# Side-chain replacements in an antibody Fv designed against dephospho-CoA kinase

The target was the GTP-dependent dephospho-CoA kinase of Pyrobaculum arsenaticum.

Target sequence: MTCYKLSRRRDLFAFPYPLTVWRDPPRSVEVVRDFVESYDIRHIYTVGDVVTRNFLEYGLAPTSVAVDEKTRRGIKVEGLGLYKRVIRVNNPPGYITEEAWAAVEEAVEGGVLIKVDGEEDMLSLAFIKLAPPRSVVAYGHYLGALVAIPVDWYRDSILRLFNYLEQCQQKA

Starting Fv, numbered sequentially along each chain: VH: EVQLLESGGDLVQPGGSLRLSCAASGFKFKAYAMSWVRQAPGKGLEWVSAISGSGGRTFYADSVKGRFTISRDNSQNTLYLQMNSLRVEDTAVYICAKDASLFYGYFDYWGQGTLVTVSS VL: DIQMTQSPSSLSASVGDRVTITCRASQGIQSSLAWFQQKPGKAPKSLILSASHLETKVPTQFSGSGSGTDFTLTISSLQPEDFATYYCQQYDDYPYTFGGGTKVEIK

In silico complex, binder last:
Amino acid sequence: MTCYKLSRRRDLFAFPYPLTVWRDPPRSVEVVRDFVESYDIRHIYTVGDVVTRNFLEYGLAPTSVAVDEKTRRGIKVEGLGLYKRVIRVNNPPGYITEEAWAAVEEAVEGGVLIKVDGEEDMLSLAFIKLAPPRSVVAYGHYLGALVAIPVDWYRDSILRLFNYLEQCQQKA
Amino acid sequence: EVQLLESGGDLVQPGGSLRLSCAASGFKFKAYAMSWVRQAPGKGLEWVSAISGSGGRTFYADSVKGRFTISRDNSQNTLYLQMNSLRVEDTAVYICAKDASLFYGYFDYWGQGTLVTVSS
Amino acid sequence: DIQMTQSPSSLSASVGDRVTITCRASQGIQSSLAWFQQKPGKAPKSLILSASHLETKVPTQFSGSGSGTDFTLTISSLQPEDFATYYCQQYDDYPYTFGGGTKVEIK
Repeated sequence: MTCYKLSRRRDLFAFPYPLTVWRDPPRSVEVVRDFVESYDIRHIYTVGDVVTRNFLEYGLAPTSVAVDEKTRRGIKVEGLGLYKRVIRVNNPPGYITEEAWAAVEEAVEGGVLIKVDGEEDMLSLAFIKLAPPRSVVAYGHYLGALVAIPVDWYRDSILRLFNYLEQCQQKA
Repeated sequence: EVQLLESGGDLVQPGGSLRLSCAASGFKFKAYAMSWVRQAPGKGLEWVSAISGSGGRTFYADSVKGRFTISRDNSQNTLYLQMNSLRVEDTAVYICAKDASLFYGYFDYWGQGTLVTVSS
Repeated sequence: DIQMTQSPSSLSASVGDRVTITCRASQGIQSSLAWFQQKPGKAPKSLILSASHLETKVPTQFSGSGSGTDFTLTISSLQPEDFATYYCQQYDDYPYTFGGGTKVEIK
């Protein structure tokens, strides 16, 4: 299976792609909920502890989630116990490892909690590649916004970012 | 612990109305879609209706469209089914089901059900 | 609507037997298929999701396989508590639909 490493043009990976919501929760989640309900979205995937917590708390349960549980200053994600299929993966910063990719292949089918040892942020690209139609992939932007990618509208545009990744042979 | 408790099932004449309730606990109710599923005596399962976490989207089986209305009160953690113009073929145990997510369609938790009998 | 054809409608088996139940969808549903167990007078209990993934606390004699249109639930060694009715359910699209059920009875 596939392994990727971020190589160049890191600025493109930090760009606030549509939909980017520059509001604090719960308003950020409410905007995404309105979109999801208006456009017949059936699947939501969250990547990151904060976005996952906010979605669960403010009424938009993800289909599957990826977290690293290294929450700063005691941030805890309640409700993770309802994800009864748990997959643990190693994923160094700047990578999408083979095992992380395989975990996302399972997670797009639903009901999965991916626990990442390392950094989970690159898994959003794997979700965007692999998610079925009528999906949204949500993650946090480093400037504090919520990014929510509706794959039916933006998958092809976002997948161009794979041109700036190198294939790797990541070994534990 | 997730619990779903249905109520409101009764004996009613054809053409009558009933309102079913499902009290939910043990999870963030408003985060999840909910469904009603029914089972006629001695028969299989039939999906009836679904509602989004916010209540903004609803779906109905063709057999009940126009007669049944699904709703929810997220402040009371309660799901409802308003059944109008009831027919004998609506006789069933009506079961509250929690979706595993928004509209994933997999029901991870089920109530015990409430019996609705429609007869003249 | 996606029709789910489940067979057999009933079967008789002894404790320890291997039991196979099939479910066929009228169109491709990928792996969006669940299996439920129901005992008389009780709510359905979730066994398998995504065609092959066991729910937590489901005994390992249960397994599921298949994708696309053809799906199988297998009970590798039937236990006394496994005598029940089994339903498949697709969740690929609305309306969600169930198979007709398979009643597994003690011989």

All structures and outcomes here were computed by a structure prediction model, and real binding may differ.

1. The first mutant changed S to V at heavy-chain position 101, where serine had hydrogen-bonded to the loop backbone of target A61 and T63. Predicted binding was greatly reduced, and the starting Fv remained the working design. The mutant could not be placed reliably on the target. Valine lacks a hydroxyl and branches close to the main chain, so it may have crowded this loop.

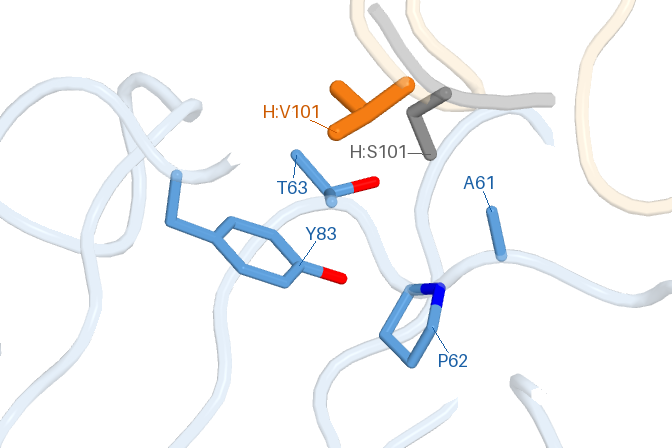
S to V at heavy-chain position 101, with the old side chain gray, the new one orange, and target A61, P62, T63 and Y83 blue. Dashes in these pictures mark polar contacts in a single prediction; some don't hold up in repeat predictions, and the text doesn't count them.

2. Two heavy-chain replacements came together, A to E at position 31 and Y to L at position 104. A31 had rested against target G59 and A61, sharing a backbone hydrogen bond with the latter, while Y104 had contacted target H43, T63 and E109 and bonded to the E109 backbone. The pair was predicted to weaken binding severely and was dropped. No dependable structure emerged. Either a charge in a close-fitting site or the loss of the aromatic ring could have been responsible.

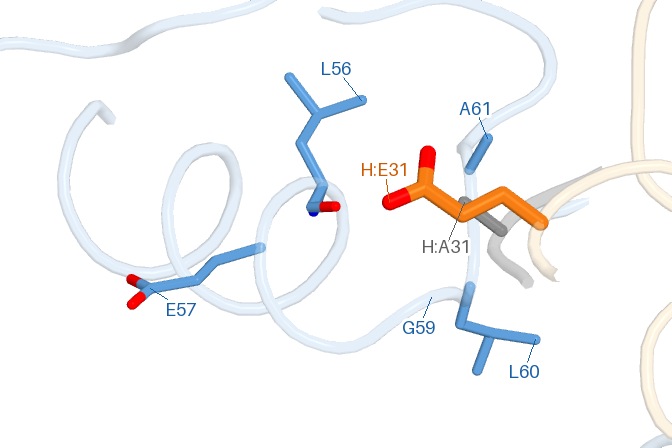
A to E at heavy-chain position 31, with target L56, E57, G59, L60 and A61.

3. This mutant combined S to R at heavy-chain position 52 with Y to W at heavy-chain position 109. The old residues had hydrogen-bonded to target E37 and K84, respectively. Predicted binding was reduced, so neither was kept. R52 formed a salt bridge with target D40 and bonded to the backbone of target I41, while W109 lay against target K84. The new contacts apparently did not repay the loss of both original hydrogen bonds and of others, including one from light-chain H53 to target R85.

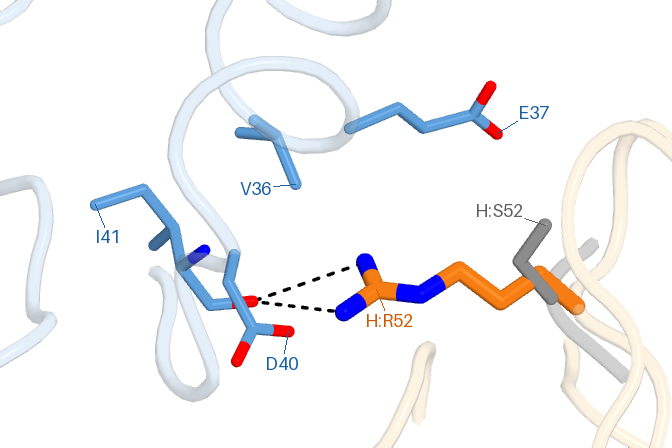
S to R at heavy-chain position 52, with target V36, E37, D40 and I41.

4. A to S at heavy-chain position 31 was paired with S to A at light-chain position 50. A31 had lain against target G59 and A61, and S50 had only grazed target E109. Together they were predicted to boost binding slightly, and both entered the working design. S31 retained the alanine's contacts and added hydrogen bonds to the backbone of target L56 and G59, as suits a small hydroxyl group. A50 settled against target E109, light-chain H53 bonded to that glutamate, and light-chain E55 gained a salt bridge with target K84. Either replacement could have supplied the small benefit.

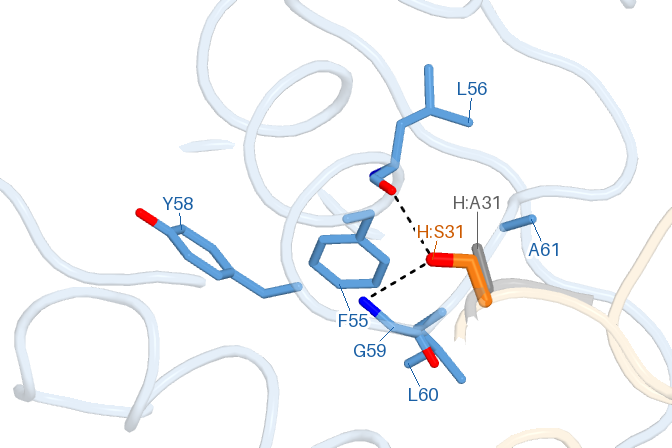
A to S at heavy-chain position 31, with target F55, L56, Y58, G59, L60 and A61.

5. Next came F to K at heavy-chain position 27 with A to S at light-chain position 50. In the working design, F27 had made only marginal contact with target L82, and A50 had rested on target E109. Predicted binding was sharply reduced, and the mutant was set aside. Without a trustworthy bound arrangement, the cost of exchanging a hydrophobic ring for a charge could not be separated from that of restoring serine.

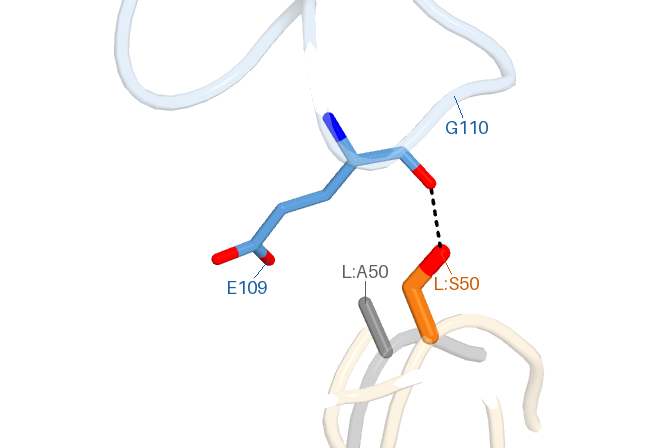
A to S at light-chain position 50, with target E109 and G110.

6. Y to H at heavy-chain position 32 accompanied A to S at light-chain position 50. Y32 had packed against target A61 and L82, and A50 against target E109. The combination was predicted to diminish binding greatly and was not retained. Its position on the target was uncertain. The smaller, more polar histidine may have covered the nonpolar patch poorly, although its effect was not isolated.

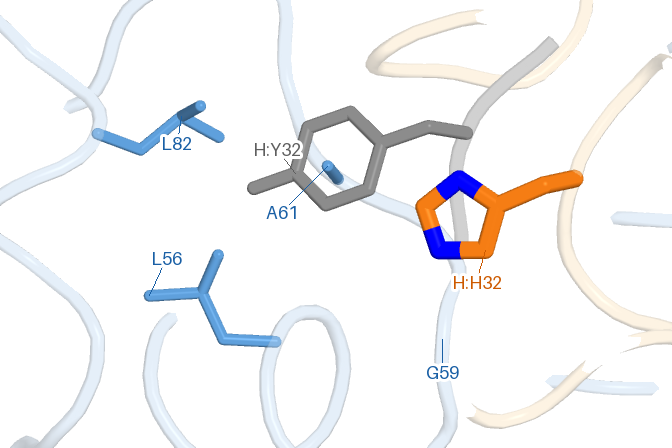
Y to H at heavy-chain position 32, with target L56, G59, A61 and L82.

7. Another mutant joined F to S at heavy-chain position 27 with A to S at light-chain position 50. The phenylalanine had brushed target L82, and the alanine had contacted target E109. Predicted binding was much reduced, leaving the working design as it was. No reliable complex was obtained. Since a small neutral residue fared as poorly as lysine, charge at position 27 seemed an insufficient explanation.

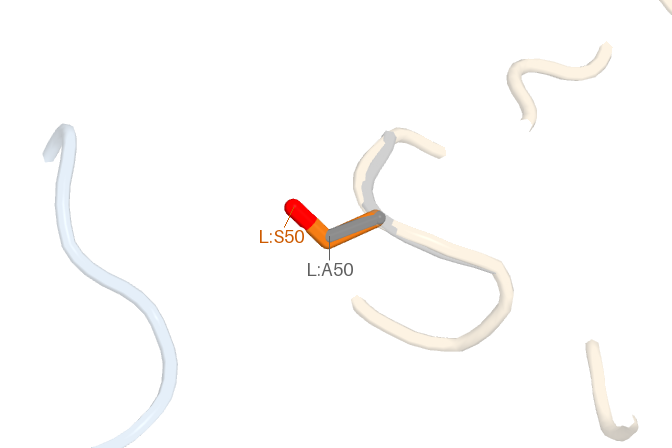
A to S at light-chain position 50, with the old binder laid onto the new pose and no target residue near enough to draw.

8. F to Q at heavy-chain position 27 was likewise combined with A to S at light-chain position 50, altering the residues beside target L82 and E109. These replacements were predicted to weaken binding markedly and were discarded. The contacts again could not be assigned. Mutants 5 to 8 all shared light-chain S50, but so did the starting Fv, which fared only slightly worse than the working design. This suggested that the heavy-chain replacements contributed to the losses.

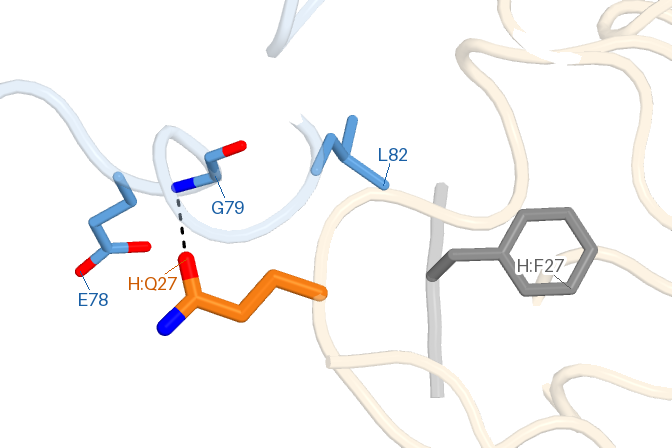
F to Q at heavy-chain position 27, with target E78, G79 and L82.

9. S to R at heavy-chain position 54 replaced a serine that had touched target R33 and hydrogen-bonded to target E37, both on a helix. Predicted binding was greatly reduced, and serine stayed. No credible placement was found. A long, positive side chain may have been too bulky here, or been repelled by target R33.

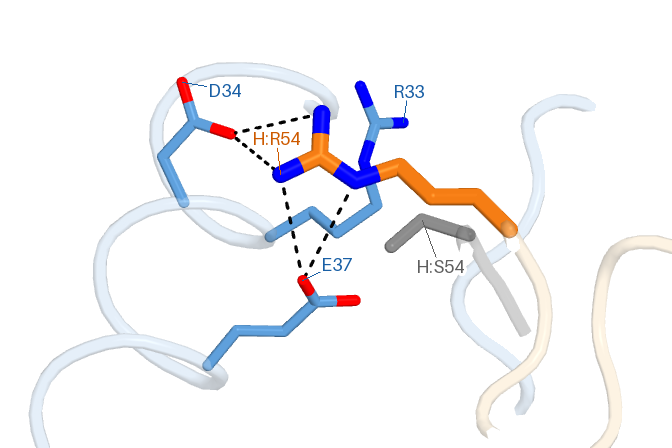
S to R at heavy-chain position 54, with target R33, D34 and E37.

10. S to A at heavy-chain position 101 removed a hydroxyl that, in the working design, had bonded to the backbone of target A61. The replacement was predicted to strengthen binding and was carried forward. A101 only skimmed target A61, P62 and T63, but neighbouring heavy-chain L102 gained a backbone-to-backbone hydrogen bond with target A61 and contact with target I44. Light-chain H53 ceased to pack against target E109. Taken with the valine result, this suggested that small size mattered more than the hydroxyl, perhaps because it let the two backbones meet.

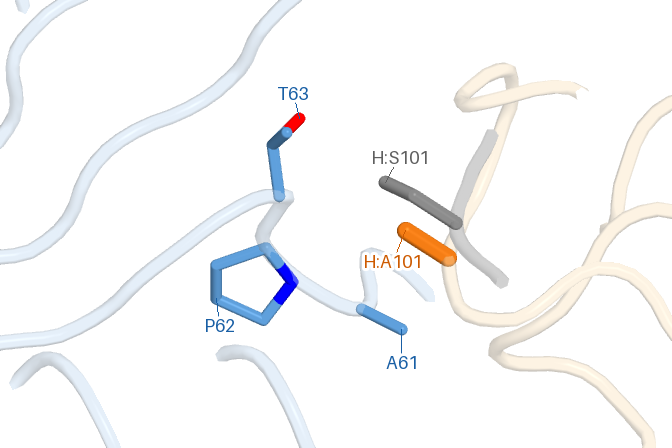
S to A at heavy-chain position 101, with target A61, P62 and T63.

11. F to R at heavy-chain position 27 was made alone, at a residue that had scarcely reached target L82. It was predicted to diminish binding severely, and phenylalanine was retained. The mutant had no well-defined bound structure, and so faint an original contact did not explain the loss. The ring may instead have supported the loop carrying heavy-chain S31 and Y32, which would also fit the mutants containing lysine, serine or glutamine here.

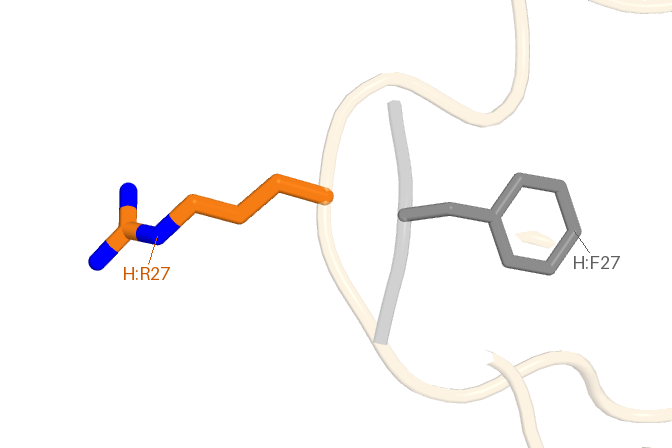
F to R at heavy-chain position 27, with the old binder laid onto the new pose and no target residue near enough to draw.

12. L to Y at heavy-chain position 102 replaced a leucine that had packed against target I44 and L60 and shared a backbone hydrogen bond with target A61. Predicted binding was greatly improved, and this mutant became the working design. Y102 gave up target I44 but kept the other contacts, extended across target R33, E37 and G59, and hydrogen-bonded to E37. Heavy-chain F103 also gained contact with target V36. Tyrosine probably suited this site between helix and loop because its ring covered nonpolar surface while its hydroxyl met the glutamate.

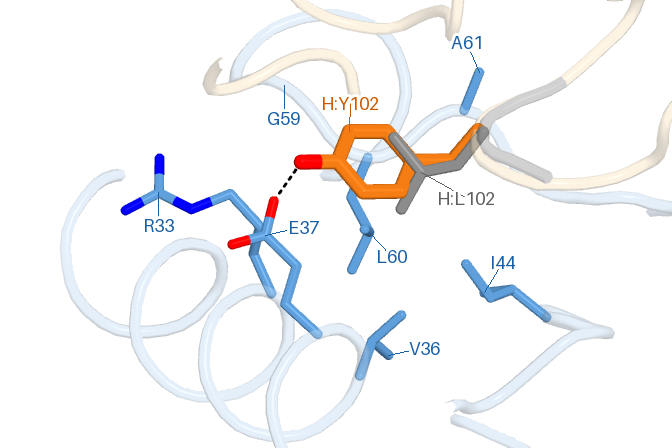
L to Y at heavy-chain position 102, with target R33, V36, E37, I44, G59, L60 and A61.

13. D to Y at light-chain position 93 replaced an aspartate that had formed a salt bridge with target R42. Predicted binding was essentially unchanged, and aspartate was kept. Y93 made only glancing contact with target R42 and R134. The backbone of light-chain D92 lost its bond to target R42, and heavy-chain Y109 traded its bond with target K84 for contact with target L82. The salt bridge may have contributed little, as is common for charge pairs exposed to water.

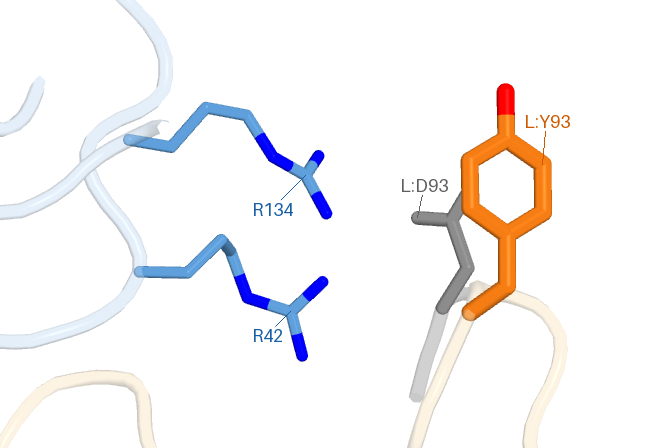
D to Y at light-chain position 93, with target R42 and R134.

14. Y to W at heavy-chain position 102 enlarged a residue that had contacted target R33, E37, G59 and L60 and hydrogen-bonded to E37. This was predicted to weaken binding, so tyrosine remained. W102 kept the backbone bond to target A61 and packed against target V36, E37, I44 and L60, but made no hydrogen bond to E37. Nearby, heavy-chain S54 lost contact with target R33, and heavy-chain R57 shifted its bond from the backbone of target E37 to that of I41. Extra bulk apparently could not substitute for a well-placed hydroxyl.

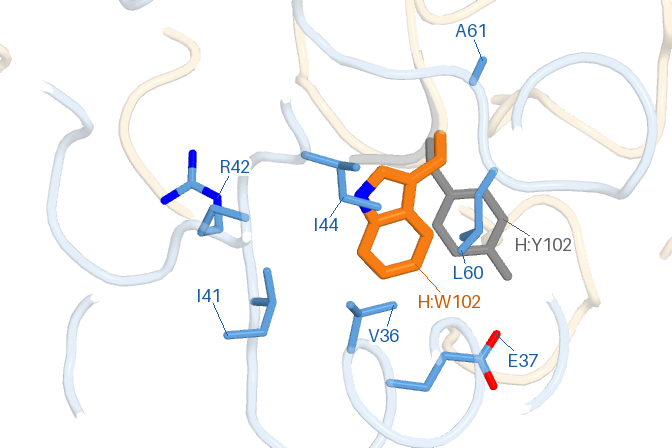
Y to W at heavy-chain position 102, with target V36, E37, I41, R42, I44, L60 and A61.

The best design overall was mutant 12, whose predicted binding was greatly improved over the start and whose interface was modelled with confidence. Its heavy-chain replacements were A to S at position 31, S to A at position 101 and L to Y at position 102, and its light-chain replacement was S to A at position 50.

Final Fv: VH: EVQLLESGGDLVQPGGSLRLSCAASGFKFKSYAMSWVRQAPGKGLEWVSAISGSGGRTFYADSVKGRFTISRDNSQNTLYLQMNSLRVEDTAVYICAKDAAYFYGYFDYWGQGTLVTVSS VL: DIQMTQSPSSLSASVGDRVTITCRASQGIQSSLAWFQQKPGKAPKSLILAASHLETKVPTQFSGSGSGTDFTLTISSLQPEDFATYYCQQYDDYPYTFGGGTKVEIK

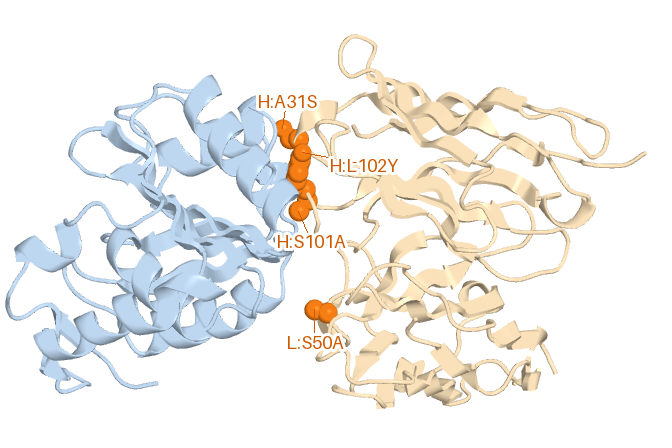
The whole final complex, with the target pale blue, the binder pale orange and the side chains that differ from the start as orange spheres.

The predictions favored a binder that fitted closely against the target loop from G59 to T63 while offering hydroxyl groups to target E37 on the nearby helix. The clearest preferences were heavy-chain ones: alanine at position 101, tyrosine over leucine or tryptophan at 102, serine over arginine at 54, and phenylalanine at 27 despite its slight contact. Support for heavy-chain S31, Y32, S52, Y104 and Y109, and for light-chain A50, came only from paired replacements, but was consistent with small residues at close approaches and tyrosines over broader surfaces. Light-chain residues added polar contacts with target R42, R85 and E109, although the charge at light-chain position 93 appeared dispensable. The predictions disfavored branching at heavy-chain position 101, long charged side chains in place of the small heavy-chain contact residues, and polar substitutes for heavy-chain F27.